# Minibinder variants against the phosphohistidine phosphatase SixA

Target, bacterial SixA: MARQLWLLRHAEAEPHGARADADRTLTARGERQAKTAGVALARLGVRFDAILSSPKSRARQTAEIAAAEWGSHERERLRIHAPLAGEFDATQARDAASEIAPDGRLLLVGHEPDLSRLIADLTGGQVDLKKGGLAAVRLEGLGGELALLGLGGELALLLRPRDLALIAGVPADGH

Starting binder, 65 residues: MKHYLPALFKRDDEGRERVYSIYIDQSVSDDEAVEITIEIVKGFISYNLPSTVDIEEGKVIYRRR

The predicted pose of the binder on its target:
Amino acid sequence: MARQLWLLRHAEAEPHGARADADRTLTARGERQAKTAGVALARLGVRFDAILSSPKSRARQTAEIAAAEWGSHERERLRIHAPLAGEFDATQARDAASEIAPDGRLLLVGHEPDLSRLIADLTGGQVDLKKGGLAAVRLEGLGGELALLGLGGELALLLRPRDLALIAGVPADGH
Amino acid sequence: MKHYLPALFKRDDEGRERVYSIYIDQSVSDDEAVEITIEIVKGFISYNLPSTVDIEEGKVIYRRR
Repeated sequence: MARQLWLLRHAEAEPHGARADADRTLTARGERQAKTAGVALARLGVRFDAILSSPKSRARQTAEIAAAEWGSHERERLRIHAPLAGEFDATQARDAASEIAPDGRLLLVGHEPDLSRLIADLTGGQVDLKKGGLAAVRLEGLGGELALLGLGGELALLLRPRDLALIAGVPADGH
Repeated sequence: MKHYLPALFKRDDEGRERVYSIYIDQSVSDDEAVEITIEIVKGFISYNLPSTVDIEEGKVIYRRR
């Protein structure tokens, strides 16, 4: 089994304005979205060898809330990864993925447009990742010659918050 | 048919990426349909689709027997 890169966009956050961007926190709806993603991933039986979050509050909260559904051992694997704050690219993703087992799963919690650009760079897939949405990429040959050919992965799934709600067994939010 | 829209991706024999949706017989209960959906999504993650589904152009189909 190849390494897998899982990409979670932070959930709905409070609007710009009253506080610095880095300190904007999740709305109540965003908290529900993050919990729903956590429950859905648990029901899919997905376990992560490492969880890296952007240092921005909304991403960290998303990661923490989701990981709470997986137990204390997974929360202990959650770390802040400063490069996810902005301009995160495929080279940085491959570097982070190289630190897990060859058949392991890495979760990145971050921001648009970085995550969609990363998917396009790794797979050629052009997708729009919603707040609280999730994508999975199978990484093809991280070392050696195959990685040098430009495309390093295959997009496996794209789950919107409504898809995650279905899997989690909870009502989709109306908006 | 019940129609569930996670976007599932798999390369065909020619290397082209194909997008699939999940279709489940309407006679299947909502609870069972969720469990079937979970198993199909797991199958795309693992490249091991359950034998109980049929694959057609753009569709993964479960029919009650």

The site combined a strand of the target, G153 to L159, with nearby helices bearing R43, L44, D163, L166 and I167. The binder's second strand paired with that strand through backbone hydrogen bonds, while its first helix lay against target W6, R43, L44, L157 and I167.

All structures, and all verdicts on whether an edit helped or hurt, came from calculation rather than measurement. Each mutant was built from and compared with the template, the best design up to that point.

## 1. L5E/F9D

This mutant was predicted to bind far worse than the template. Binder F9, on the second strand, had rested against target L155, A156, L157 and L158, whereas loop residue L5 only grazed target R160 and D163. The mutant could not be placed reliably. A carboxylate on that hydrophobic stretch was a plausible cause, although the two edits were not separated.

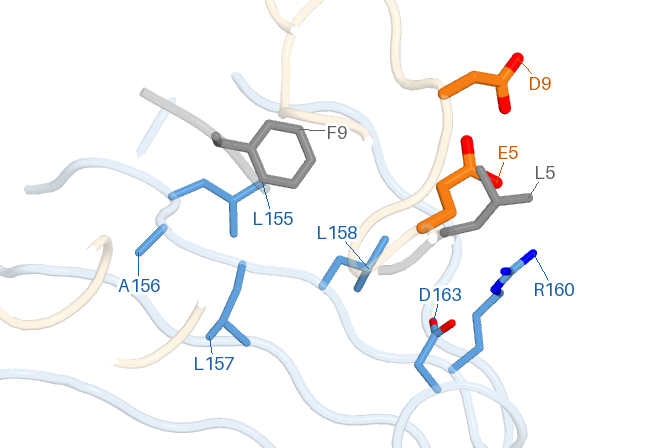
F9D and L5E overlaid on the template's pose near target L155–L158, R160 and D163, with old side chains gray, new ones orange and target residues blue. Each close-up shows one of several predicted models, with close polar atoms joined by dashes; the discussion ignores those that don't recur across predictions.

## 2. F9L

F9L was expected to reduce affinity. Leucine kept the position hydrophobic, yet no convincing bound arrangement emerged. This suggested that the target's L155–L158 stretch needed the size or flat face of a ring as well as nonpolar character.

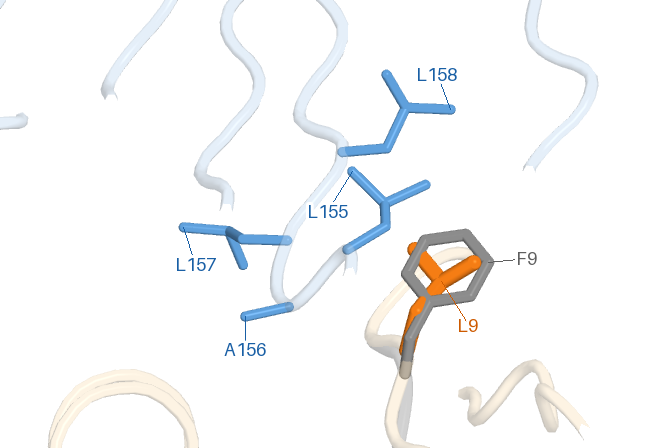
F9L beside target L155, A156, L157 and L158.

## 3. I38S/F44N

The calculation disfavored I38S/F44N. In the binder's first helix, I38 had leaned on target R43 and I167, and F44 had lightly touched target R138 and A156. With smaller polar residues at both positions, the binding mode became uncertain. Lost hydrophobic surface may have been responsible, but neither edit could be singled out.

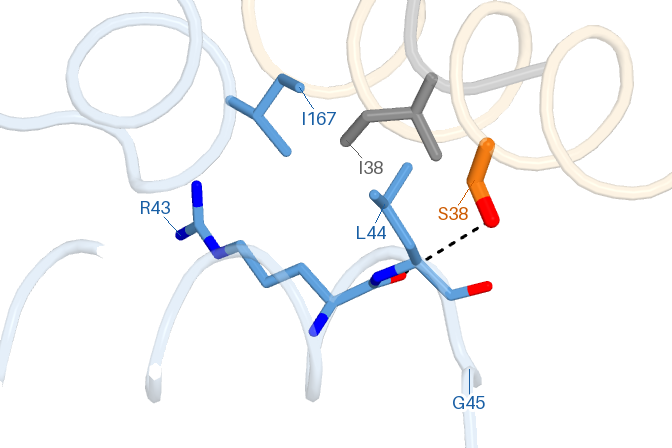
I38S near target R43, L44 and I167.

## 4. I45K

I45K was predicted to destabilize the complex severely. Binder I45, also in the first helix, had nestled against target W6 and L157, and the lysine mutant gave no dependable model of the complex. Burying a charge between an indole and a leucine is costly, which probably explained the result.

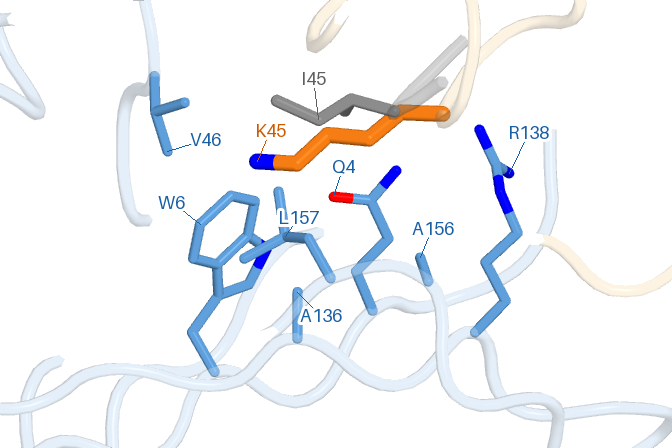
I45K overlaid on the template's pose, among target residues including Q4, W6, R138 and L157.

## 5. L8G

L8G scored about level with the template and was not kept. On the binder's second strand, leucine and glycine alike made only marginal contact with target A156 and L157, while binder V41 gained a contact with target L157. The leucine side chain apparently contributed little to the interface, despite sitting next to F9.

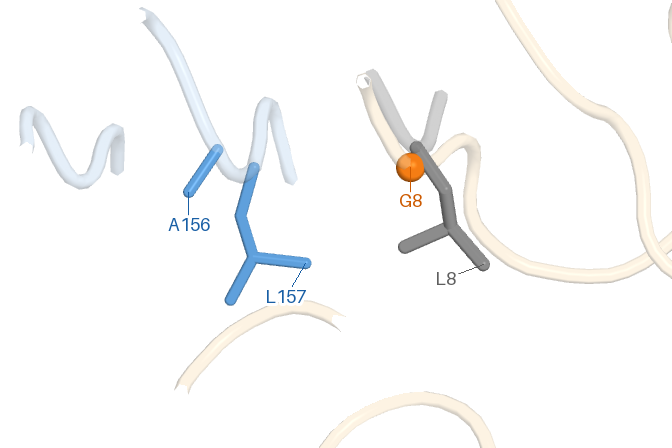
L8G beside target A156 and L157.

## 6. F9W/Y47R

F9W/Y47R left predicted binding about the same, and the template was retained. Binder W9 still met target L155 and L158 and reached V127, but lost the contacts with A156 and L157, including the backbone hydrogen bond.

In a binder loop, Y47 had lain against target R138 and hydrogen-bonded to E154. Its replacement formed salt bridges with target E140 and E154 but brought a positive charge close to R138, and binder R11 lost its own bridge to E140. Gains and losses may have cancelled.

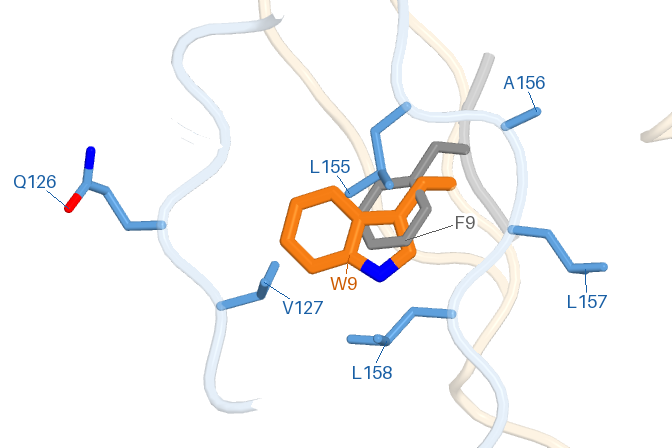
F9W with target Q126, V127 and L155–L158.

## 7. Y4L

Y4L was expected to leave affinity essentially unchanged and was not adopted. On the binder's first strand, leucine covered target L166 as tyrosine had, so a ring seemed unnecessary for this contact. Binder R11 again lost its salt bridge to target E140, at no evident net cost.

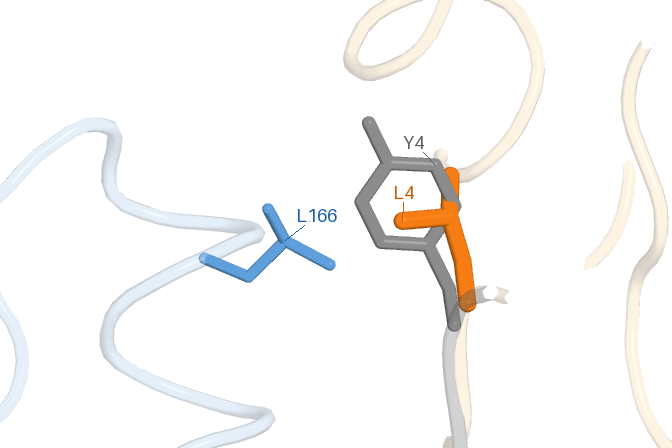
Y4L next to target L166.

## 8. E17L/V34I

This pair scored below the template. Binder E17, on the third strand, had skimmed target T123 and L155, and leucine settled more closely on L155. In the binder's first helix, I34 stayed at the fringe of target R43, L166 and I167, as valine had, and also brushed G169.

Elsewhere, binder R11 lost both its salt bridge to target E140 and its hydrogen bond to the G153 backbone. Those losses may have outweighed the new contact, although this mutant could not show which edit was responsible.

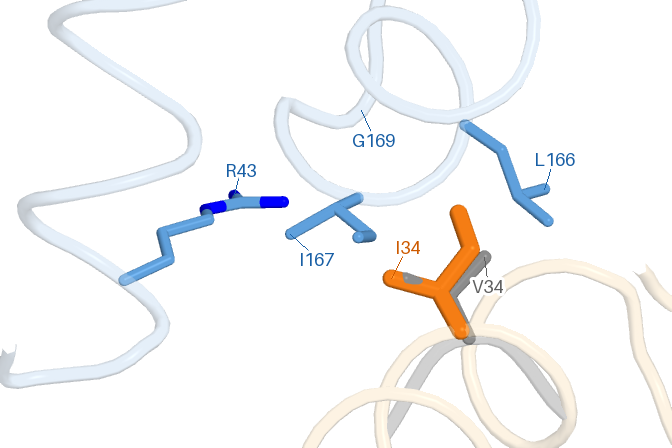
V34I near target R43, L166, I167 and G169.

## 9. F9R

F9R was predicted to bind worse. Without the ring that had covered target L155–L158, the binder had no well-defined placement. Arginine is large, but its flexible chain and charged tip were presumably a poor substitute on a nonpolar surface.

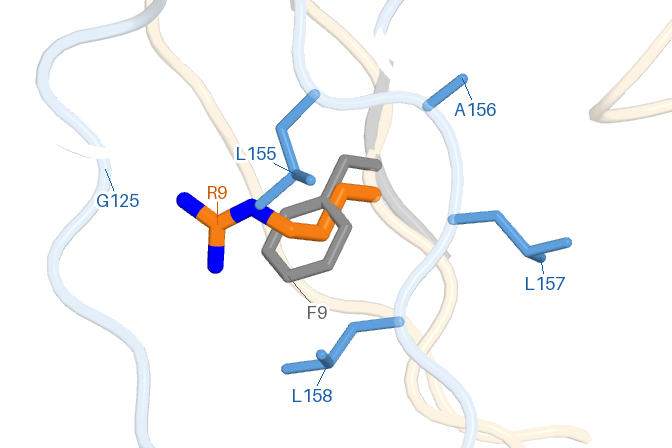
F9R with target G125 and L155–L158.

## 10. P6I

P6I was expected to enhance affinity greatly, and the mutant became the template. In the loop before the binder's second strand, proline had contacted target L159, whereas isoleucine lay against target D163.

That exchange alone did not explain so large a gain. Replacing proline also frees the backbone and restores an amide hydrogen, which might have helped the loop fit beside the paired strands.

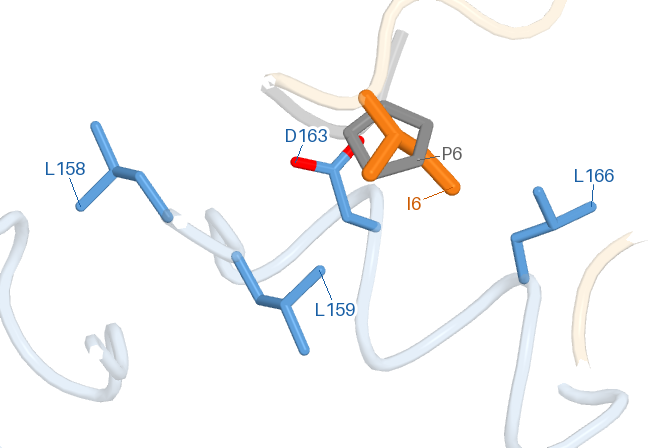
P6I among target L158, L159, D163 and L166.

## 11. E17Q/S46D

The calculation favored E17Q/S46D, and both edits were carried forward. Binder Q17 remained as loosely associated with target T123, G125 and L155 as glutamate had been. At the end of the binder's first helix, S46 had lacked a consistent partner, but aspartate made a hydrogen bond to target Q4 and a salt bridge with R105. These new polar contacts were the likelier source of the gain, although S46D was not tested alone.

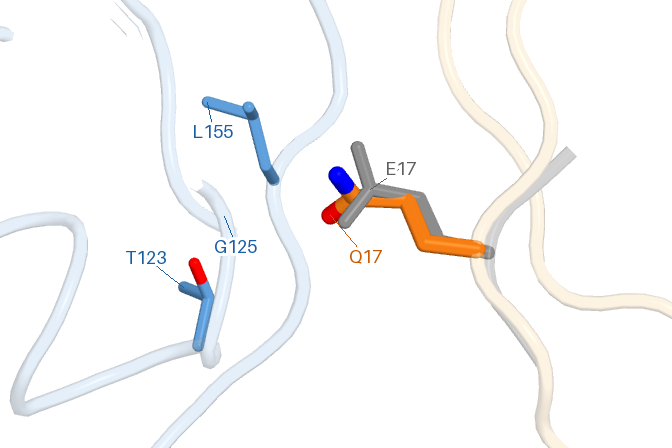
E17Q near target T123, G125 and L155.

## 12. F9A

F9A scored far below the template. Binder A9 preserved the backbone hydrogen bond to target A156 and still touched L155, but the packing against A156, L157 and L158 was gone. A new hydrogen bond from binder Q17 to the target L155 backbone did not compensate. Strand pairing apparently needed a substantial side chain to support it.

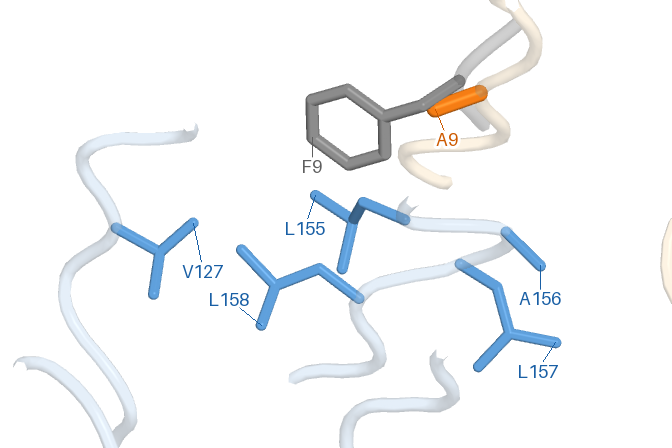
F9A beside target V127 and L155–L158.

## 13. F9V

F9V was predicted to destabilize the complex. Valine held the backbone hydrogen bond and covered target L155 and A156, but fell short of L157 and L158. The penalty was milder than for alanine, consistent with partial recovery of hydrophobic contact. Together with F9L, this pointed to a preference for an aromatic residue over an aliphatic one.

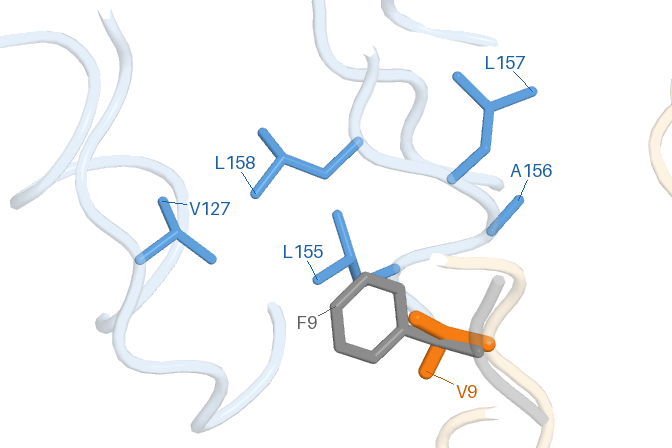
F9V beside target V127 and L155–L158.

## 14. Y47A

Y47A was predicted to bind better and became the template. In the preceding template, binder Y47 had hydrogen-bonded to target R138 and E154. Alanine gave up both bonds yet stayed against R138, and binder I45 gained a contact with target L44.

A smaller residue may have let the helix seat more snugly. Hydrogen bonds at a protein's surface compete with water, so losing them can cost little.

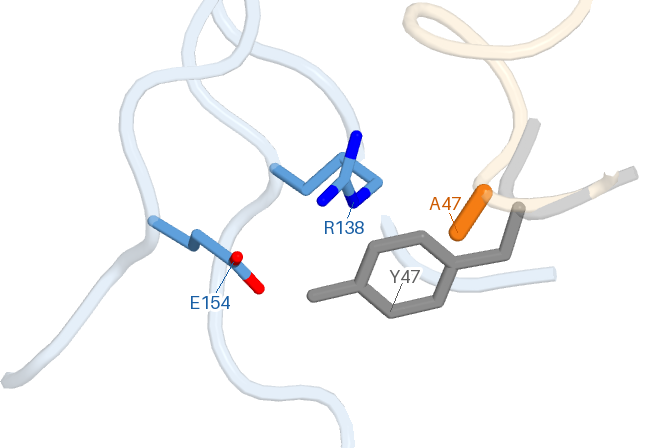
Y47A with target R138 and E154.

## 15. Q17L

Q17L was expected to reduce affinity. Binder Q17 had made glancing contact with target T123, G125 and L155, and leucine pressed more closely on L155. The contacts did not account for the decline. Still, leucine here had now accompanied a poorer outcome twice, this time alone, suggesting that this peripheral position was better left polar.

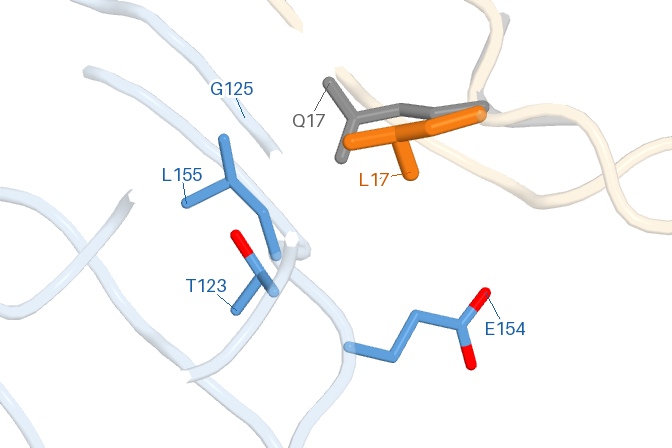
Q17L near target T123, G125, E154 and L155.

## 16. I38Y

The calculation strongly disfavored I38Y. Binder I38 had rested on target I167. Tyrosine kept that contact, extended to target R43, and hydrogen-bonded to both R43 and the I167 backbone, while binder I45 lost its contact with target L44. The bulky ring may have gained its local interactions at the expense of the fit farther along the helix.

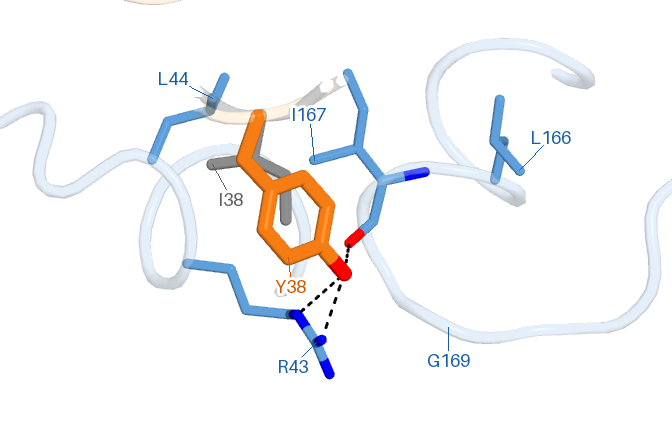
I38Y among target R43, L44, L166, I167 and G169.

## 17. R11H/D46W

This mutant was predicted to bind far worse. Binder R11, on the second strand, had hydrogen-bonded to the target T123 backbone and, through its own backbone, to target E154. Histidine merely lay against E154. Binder W46 found no lasting partner, forfeiting aspartate's links to target Q4 and R105.

The binder also shifted. Its F44 and I45 lost backbone hydrogen bonds to target R138 and Q4, respectively, and its A47 left R138. In exchange, binder F44 met target A156, binder I45 met target V46, and the binder N48 backbone bonded to R138. Losing polar anchors probably allowed the shift, but each edit's share was unresolved.

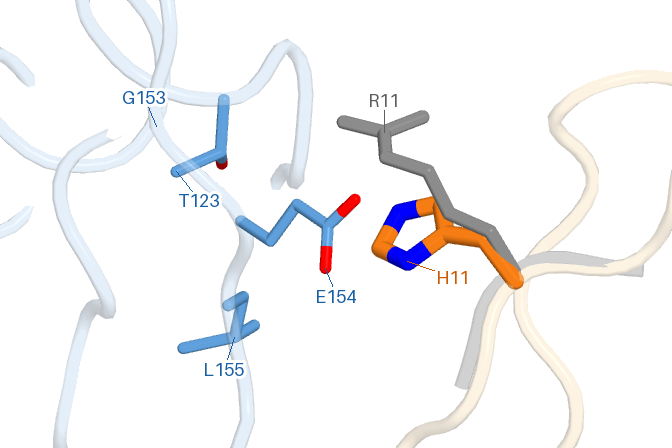
R11H with target T123, G153, E154 and L155.

## 18. L5P/L49Y

L5P/L49Y was predicted to stabilize the complex, and both loop edits entered the template. Binder P5 kept the backbone hydrogen bond that leucine had made to target R160. Binder L49 had had no persistent contact, and tyrosine just reached target R138. Such small differences left the gain largely unexplained. Proline may have stiffened its loop in a useful shape, but either edit could have contributed.

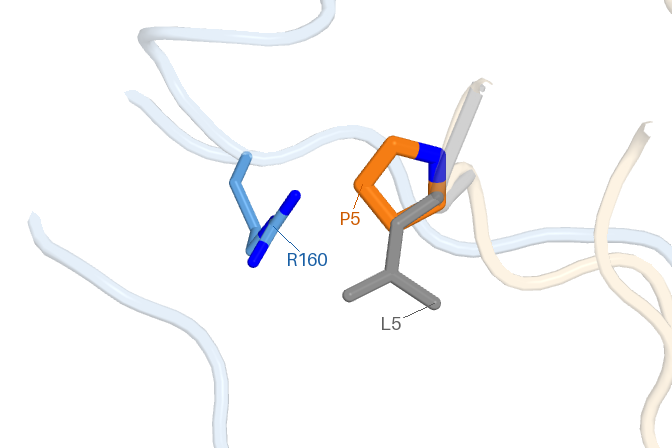
L5P next to target R160.

## 19. F44Y

F44Y scored about the same as the template and was not kept. Binder residue 44 bonded to target R138 through its backbone in both designs, an interaction that needed no side-chain hydroxyl. Binder Y49 gained a hydrogen bond to R138 without a clear net benefit.

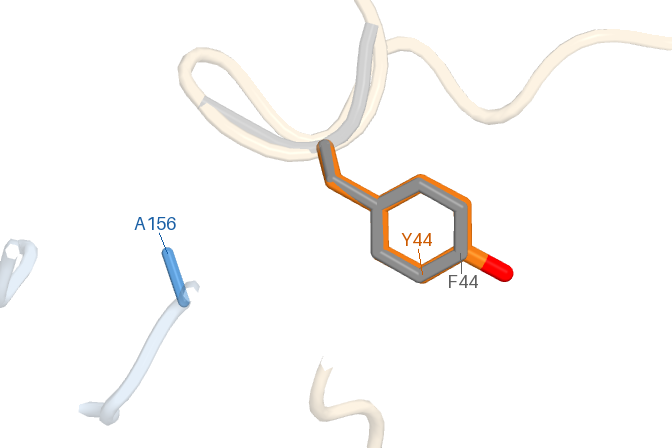
F44Y near target A156.

## The final design

The best design overall was mutant 18, carrying L5P/P6I/E17Q/S46D/Y47A/L49Y. It was predicted to bind far better than the starting binder, and its interface was modelled with confidence.

Final sequence: MKHYPIALFKRDDEGRQRVYSIYIDQSVSDDEAVEITIEIVKGFIDANYPSTVDIEEGKVIYRRR

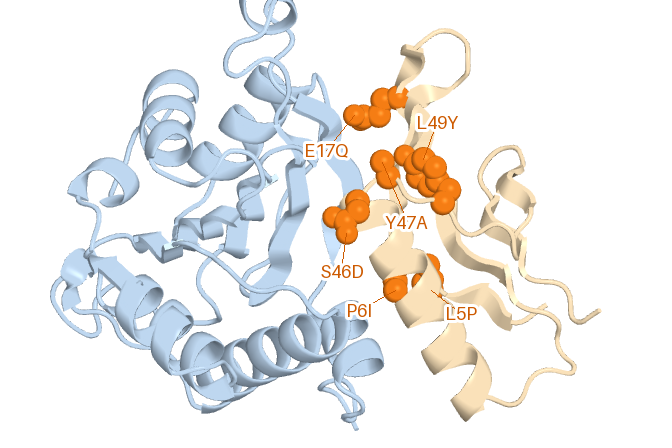
The whole final complex, with the target pale blue, the binder pale orange and side chains that differ from the start as orange spheres.

## What the predictions favored against SixA

The predictions favored a binder strand paired through A7 and F9 with target L158 and A156, supported by hydrophobic side chains. Binder position 9 did best with an aromatic ring: phenylalanine, or possibly tryptophan, which was tolerated in a double mutant. Isoleucine suited binder position 45, against target W6, L44 and L157, and position 38, against target I167. Isoleucine in place of proline at binder position 6, beside target D163, gave the largest predicted gain.

Around this core, the favored binders had arginine at 11, near target T123 and E154, and aspartate at 46, facing target Q4 and R105, although the evidence for both came from paired edits. A small residue was preferred at binder position 47 and a polar one at 17, while positions 4, 8 and 44 tolerated the edits tried.

The calculations argued against charge at binder positions 9 and 45, smaller aliphatic residues at 9, leucine at 17 and a bulky tyrosine at 38. Added contacts alone did not ensure better predicted binding, particularly when existing ones were lost elsewhere.